Changing a nanobody against an aphid matrix metalloproteinase-19

The target is matrix metalloproteinase-19 from Schizaphis graminum, possibly just one domain of it: MDYGFPHFVNKVDAVMIHGIPQITYLFSGEYFWVYDDQHKLLLQRHRSIKEHFKGVKTPIDDVLTWKSGDTYFFTGNQYWKFNHKHNTTENGYPKNAAEFLLGCNP

The starting binder is a 118-residue nanobody: QVQLVESGGGLVQPGGSLRLSCAASGFTLRDYDVNWYRQVPGQGLEWVTSITDDGVTEYADSVKGRFTVSRDNPKSTVSLQMNSLKPEDTGVYYCMAINIRGILIIHWGQGTQVTVSS

Co-folded model of the target and the binder:
Amino acid sequence: MDYGFPHFVNKVDAVMIHGIPQITYLFSGEYFWVYDDQHKLLLQRHRSIKEHFKGVKTPIDDVLTWKSGDTYFFTGNQYWKFNHKHNTTENGYPKNAAEFLLGCNP
Amino acid sequence: QVQLVESGGGLVQPGGSLRLSCAASGFTLRDYDVNWYRQVPGQGLEWVTSITDDGVTEYADSVKGRFTVSRDNPKSTVSLQMNSLKPEDTGVYYCMAINIRGILIIHWGQGTQVTVSS
Repeated sequence: MDYGFPHFVNKVDAVMIHGIPQITYLFSGEYFWVYDDQHKLLLQRHRSIKEHFKGVKTPIDDVLTWKSGDTYFFTGNQYWKFNHKHNTTENGYPKNAAEFLLGCNP
Repeated sequence: QVQLVESGGGLVQPGGSLRLSCAASGFTLRDYDVNWYRQVPGQGLEWVTSITDDGVTEYADSVKGRFTVSRDNPKSTVSLQMNSLKPEDTGVYYCMAINIRGILIIHWGQGTQVTVSS
């Protein structure tokens, strides 16, 4: 997967696949890119994570898209549930990442 | 009702110029980034240039210094000025508008043919 990324992205911190049709979001440092992996086509040049994924702490360590369609961002020992409709993290976050393993009910 | 339409393509000799236009109807381009791609015969789509909603531009190395992208938000248009055209610039040029605020929205144009040949 890493070798399919655009050459201008030197390090990918995390990848999110989201939407219908599914689209790849690449996160690196303080920026992200929107990529159509099927057609190998960059759809959005770099944009600020801070401005478009409000409340998410960078650099992002991981992103999970749950079965329910919910998206969770992980940085350090903390995680955030993300609201795609409002482009912001949900109230009550961050939570300790151990809570995701023990108490997250998707 | 929502459309993104390219125009301005045609046949031009090497070294010539063309100006492409990408016009939105049924929506406004103000909140959209706009990309230009081209389809070269026998290949997939190739990114050419981008302009952000606030006017920041970026160009592929193959066109930098020869192409200029600009936007006119009141007219809901983006223009691509193509100078010093080469035969390898031949292809179908597509504009694409993308808005990542809230739910992701993508609009594609249907393309305009550019042919650079003597």

Residues are numbered sequentially along each chain, not by an antibody scheme. The site centers on the target's stretch from L41 to R47, which offers leucines, exposed backbone, a glutamine and two arginines. Nearby lie target H18 to Y25, F32, V34, the helical H52, H84 and N87.

At the start, the nanobody's framework residues Y37, L45 and W108 gather around target L41, and Y37 hydrogen-bonds to the backbone of target L42. CDR1 and CDR2 face target L43 to R47, while CDR3 reaches from L43 across to I23, F32 and H52.

All structures and all shifts in binding here are computed predictions, and none has been checked by measurement. Each variant changes the nanobody and is compared with the incumbent, the best design so far.

S50->A removes a hydroxyl from a CDR2 residue that only grazes target R45. Predicted affinity is about the same, and the starting design stays the incumbent. The alanine makes no lasting contact, so the hydroxyl probably contributes little.

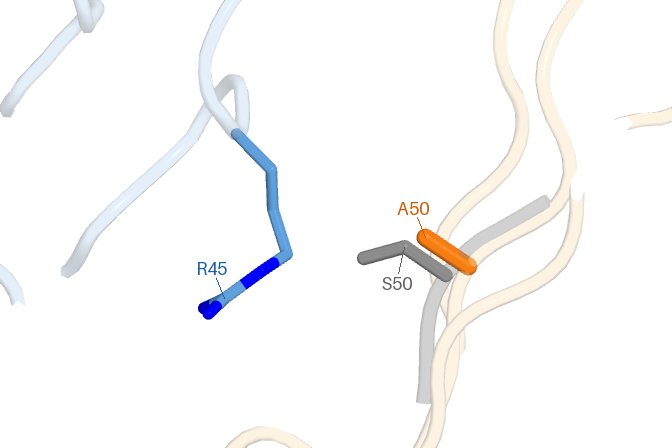
S50->A beside target R45, with the old side chain gray, the new one orange and target residues blue. Each close-up shows one of several predicted models, with close polar atoms joined by dashes; the discussion ignores those that don't recur across predictions.

In S50->R + I100->M + R101->Y + G102->E, the most engaged residue is I100, which rests against target F32 and H52 and hydrogen-bonds through its backbone to N87. The others make only glancing contacts. The variant ranks worse and is dropped. The model cannot place it reliably, so no contacts explain the result, though an arginine near target R45 could be repelled.

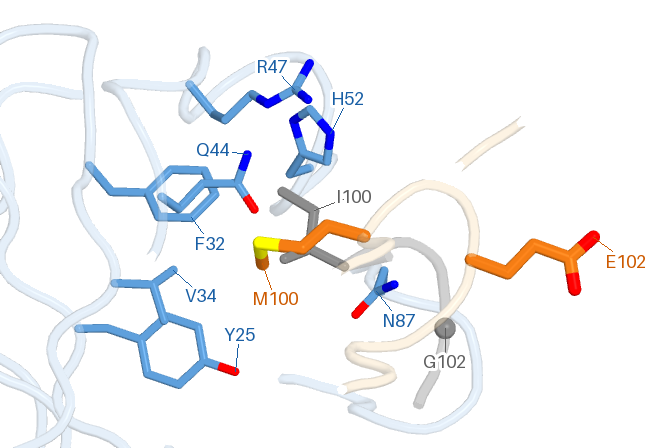
I100->M and G102->E with target F32, H52 and N87.

D33->H replaces a CDR1 aspartate that hydrogen-bonds to target Q44 and forms a salt bridge with R47. The predicted loss is large, and the change is discarded. No trustworthy structure emerges, but the histidine ring may be too bulky for the space by Q44.

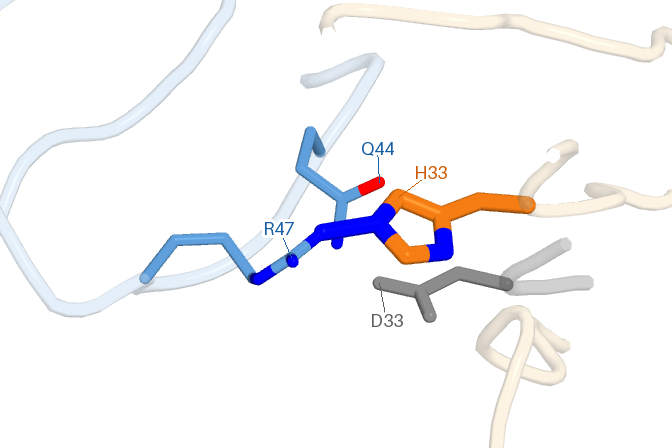
D33->H with target Q44 and R47.

T52->I + R101->D + I103->E alters residues at the fringe: T52 brushes target R47, R101 brushes H52 and N87, and I103 brushes H84. Predicted affinity is higher, and this becomes the incumbent. D101 now hydrogen-bonds to target H52 and E103 to target H18, while I52 has no steady partner yet. Carboxylates are good acceptors for histidine and plausibly help, although no change is tested alone.

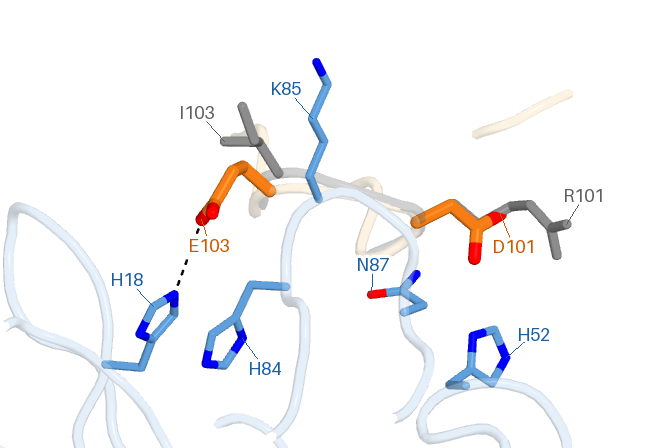
R101->D and I103->E with target H18, H52, H84 and N87.

Next comes N35->V + S50->K + L104->F. N35 hydrogen-bonds to the backbone of target L43, S50 lies just within reach of R45, and L104 leans on I23. The variant scores far below the incumbent and is set aside. Its placement is uncertain, but valine cannot make the asparagine's side-chain hydrogen bond, which is one possible cause.

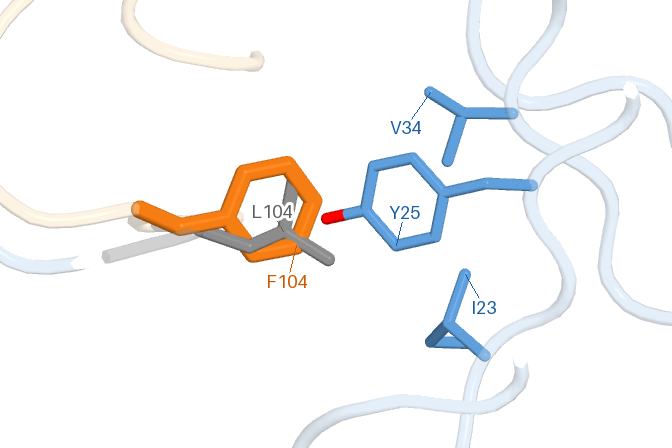
L104->F, laid onto the earlier design's pose, with target I23, Y25 and V34.

D33->T revisits the aspartate that engages target Q44 and R47. The result is a predicted gain, and the change is carried forward. Threonine gives up the salt bridge but hydrogen-bonds to both residues and still sits against Q44. Elsewhere, L104 gains contact with target I20, and I106 with target I23. A compact polar side chain seems to matter more here than charge, perhaps letting CDR3 settle closer.

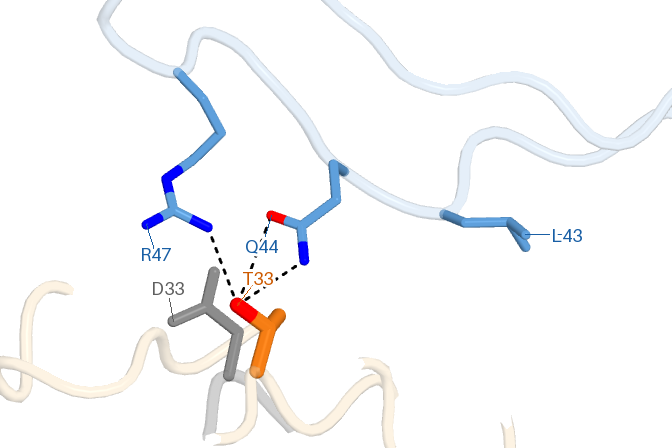
D33->T with target L43, Q44 and R47.

I100->L + D101->P + I106->V acts on CDR3, where I100 now lies against target F32 and Q44, D101 hydrogen-bonds to H52 and N87, and I106 touches I23. By the model, this variant is less likely to bind, so the incumbent holds. L100 shifts to target H52, P101 meets H52 and F53, and V106 loses its partner. The new nonpolar contacts apparently do not repay the lost hydrogen bonds and packing.

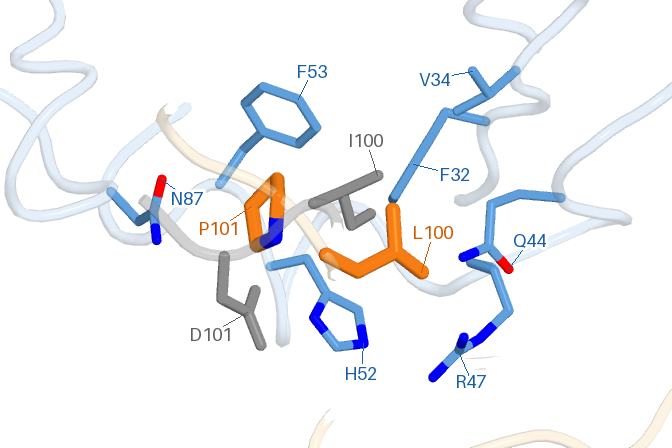
I100->L and D101->P with target F32, Q44, H52, F53 and N87.

In D31->I + I100->V + L104->Y + I105->K, D31 and I105 have no steady partners, while I100 contacts target F32 and Q44, and L104 contacts I20 and I23. The variant scores above the incumbent and replaces it. V100 adds contact with target V34 and a backbone hydrogen bond to Y25. Y104 spreads over target H18, G19 and I23 and hydrogen-bonds to the backbone of P21, and the backbone of G102 bonds to H18. I31 and K105 remain unengaged. A better-seated CDR3 probably outweighs what is lost: the contacts of T33, I98 and I106 with target R47, Q44 and I23, respectively.

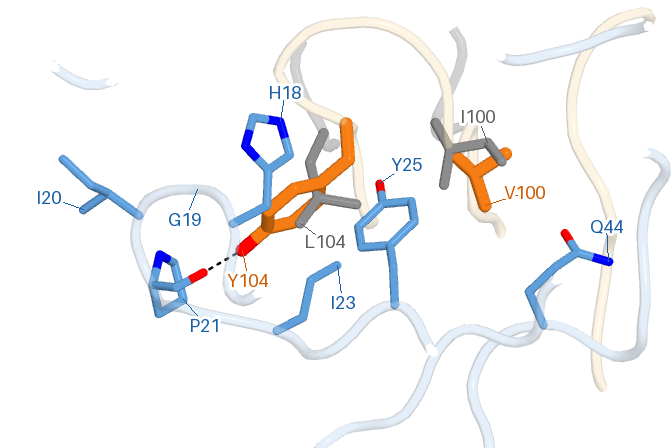
I100->V and L104->Y with target H18, G19, P21, I23, Y25 and Q44.

I106->L reshapes a residue that now only skims target L43. Predicted affinity is essentially level, and the isoleucine stays. Leucine sits more firmly on L43, and V100 gains contact with target Y25, a reminder that extra contacts need not improve a design.

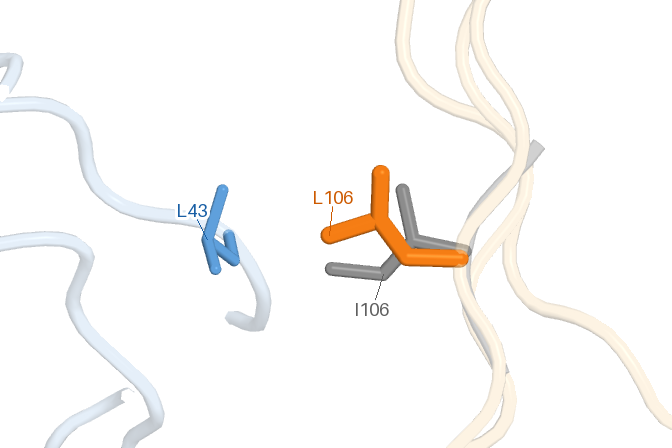
I106->L with target L43.

Y104->R replaces the ring that covers target H18, G19 and I23 and bonds to P21. Predicted affinity is lower, so tyrosine is retained. Arginine hydrogen-bonds to the backbone of H18 and P21 and still touches I23, but V100 trades target V34 for H52, and G102 loses its bond to H18. Hydrogen bonding alone seems a poor substitute for the ring's broad surface.

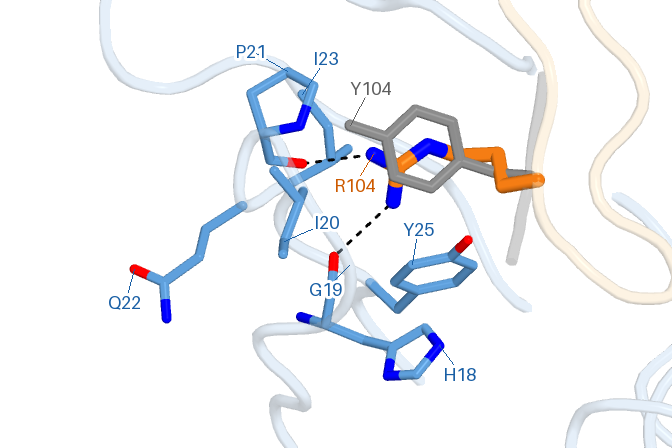
Y104->R with target H18, G19, P21 and I23.

N35->Y + I52->V + D53->G involves N35, bonded to the backbone of target L43, and both I52 and D53, which now hold target R47 by packing and a salt bridge. The variant ranks far worse and is not kept. There is no dependable structure to read, but glycine cannot form the salt bridge and tyrosine may crowd the target strand.

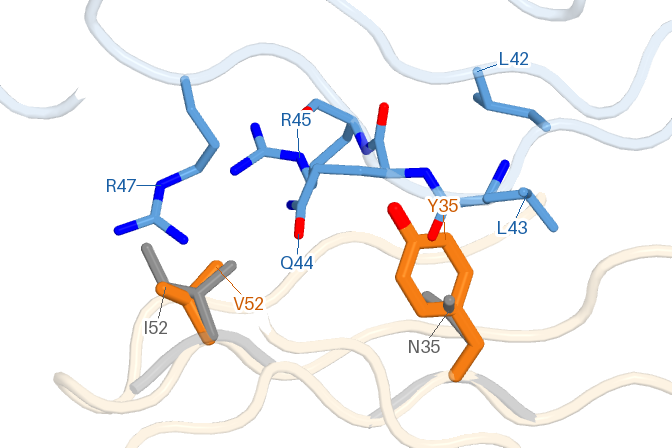
N35->Y and I52->V, laid onto the earlier design's pose, with target L43, Q44 and R47.

M96->V shortens a side chain that lies against target L43. This brings a predicted loss, and methionine stays. Valine makes no steady contact, and a new one between V100 and target Y25 does not compensate. The position probably needs enough length to reach the leucine.

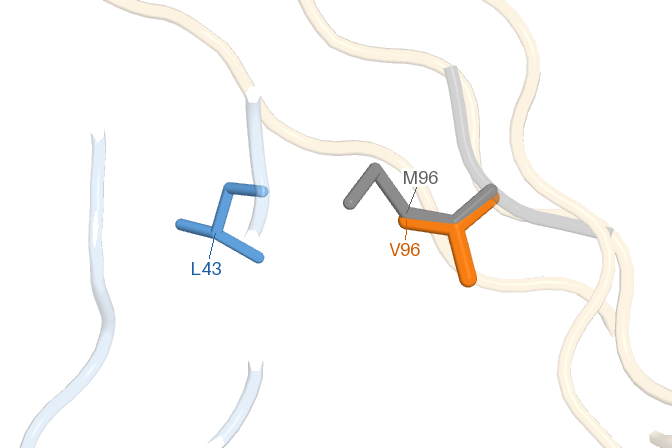
M96->V with target L43.

D53->L + I98->V + V100->F + G102->E alters the salt bridge to target R47, a contact with L43, the valine seated on F32, V34 and Q44, and the glycine whose backbone bonds to H18 and N87. Predicted affinity is far lower, and the incumbent stands. The model finds no convincing arrangement, leaving the lost charge pair and added bulk in CDR3 as possible causes.

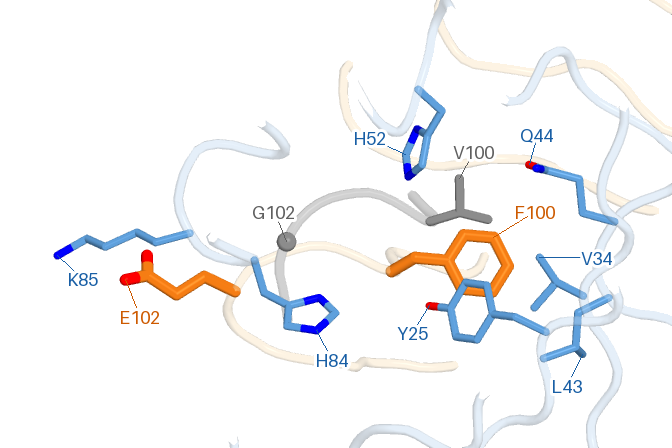
V100->F and G102->E with target Y25, V34, Q44, H52 and H84.

In T33->D + D53->N + Y104->L + K105->E, T33 bonds to target Q44, D53 pairs with R47, Y104 covers the region from H18 to I23, and K105 is free. The variant scores below the incumbent and is dropped. D33 pairs with R47 but leaves Q44, N53 hardly reaches R47, and E105 stays free. L104 contacts target I20, I23 and Y25, while V100 and G102 lose their bonds to Y25 and H18. Despite new contacts from G102 to target H84 and I106 to I23, the rearranged loop seems to fit less well.

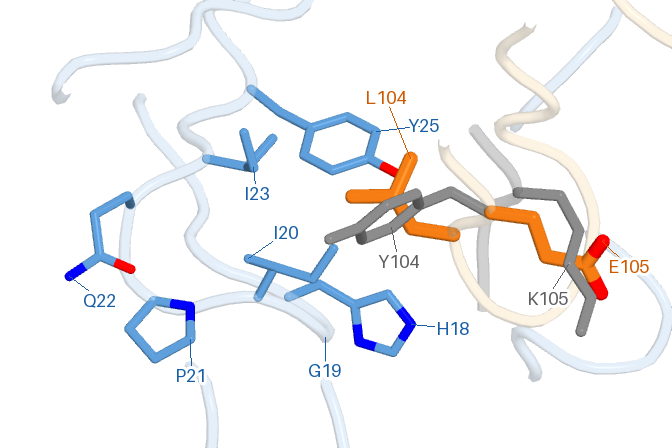
Y104->L and K105->E with target H18, I20, P21, I23 and Y25.

T33->N + I52->T + E103->R replaces the threonine on target Q44, the isoleucine on R47, and a glutamate now only loosely touching H18 and H84. A large predicted loss rules it out. With no reliable structure the cause is unclear, although a positive charge might suit those histidines poorly.

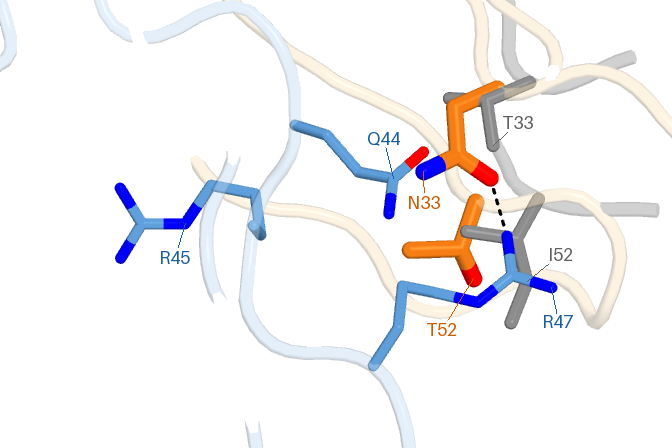
T33->N and I52->T with target Q44, R45 and R47.

T33->S + N35->R + E58->D + V100->I changes the partners of target Q44, the L43 backbone, R45 (salt-bridged to E58) and the F32 and V34 patch. The model rates it far less likely to bind, and it is discarded. Its position on the target is unresolved. Three changes are conservative, which makes the long arginine a natural suspect, though an unproven one.

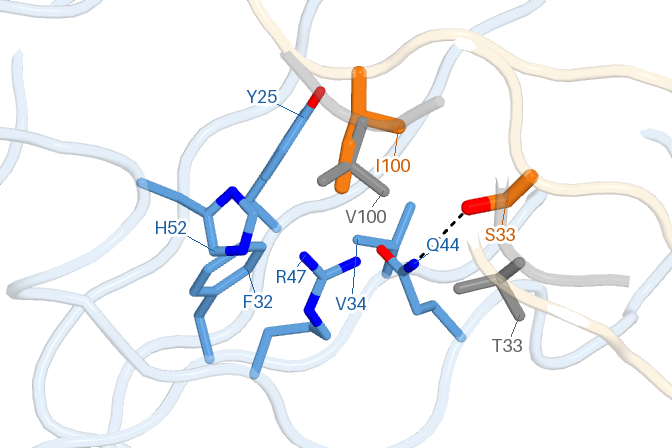
V100->I and T33->S with target Y25, F32, V34 and Q44.

Y104->N puts a small amide in place of the ring over target H18, G19 and I23. It ranks worse, and the incumbent is unchanged. Asparagine merely grazes target I20, and V100 again slips from V34 toward H52. As with arginine, this suggests that the tyrosine helps position the rest of the loop.

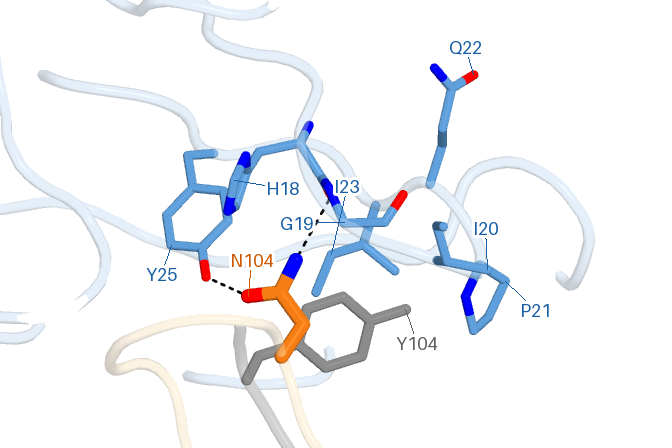
Y104->N with target H18, G19, I20, P21 and I23.

T33->D + I52->N + D53->E + I106->L changes the residue on target Q44, the pair holding R47, and the one skimming L43. Predicted affinity is lower, so none is adopted. D33 keeps Q44, both D33 and E53 form salt bridges with R47, and L106 contacts L43, but N52 largely lets go of R47. Since I106->L alone is neutral and threonine outranks aspartate at 33 in isolation, the other changes probably bear the cost.

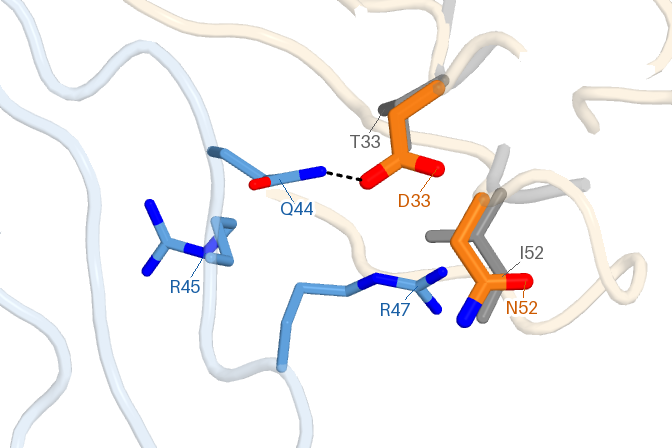
T33->D and I52->N with target Q44, R45 and R47.

The best design overall carries D31->I + D33->T + T52->I + I100->V + R101->D + I103->E + L104->Y + I105->K. It ranks far better than the start in predicted affinity, and its interface is modelled with confidence.

Its sequence is: QVQLVESGGGLVQPGGSLRLSCAASGFTLRIYTVNWYRQVPGQGLEWVTSIIDDGVTEYADSVKGRFTVSRDNPKSTVSLQMNSLKPEDTGVYYCMAINVDGEYKIHWGQGTQVTVSS

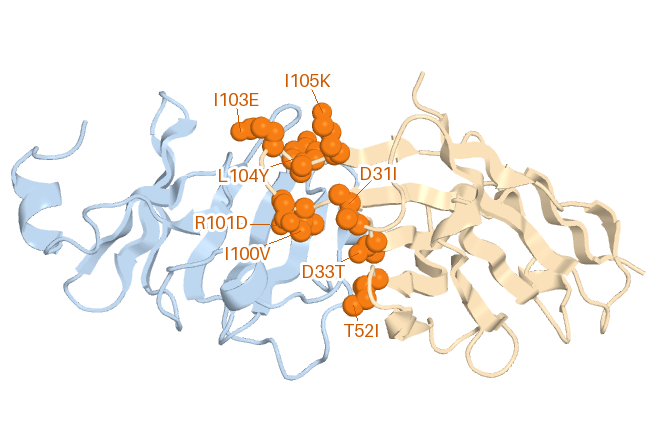
The whole final complex, with the target pale blue, the nanobody pale orange and side chains that differ from the start as orange spheres.

The predictions favor a binder that covers the target's L41 and L43 with hydrophobic side chains, here Y37, L45, W108, I98 and the long M96, while Y37 and N35 hydrogen-bond to the neighboring backbone. They favor threonine at 33 against target Q44, and the best design meets target R45 and R47 with the acidic E58 and D53, supported by I52. In CDR3 they favor tyrosine at 104 over target H18 to I23, along with a compact V100 on F32 and V34, D101 bonded to H52, and G102 offering its backbone to H18 and N87.

Single changes argue against histidine or aspartate at 33, valine at 96, and arginine or asparagine at 104. Combined changes argue, less directly, against replacing N35, removing the charge at 53, enlarging 100 or 102, and placing a positive charge at 50 or 103.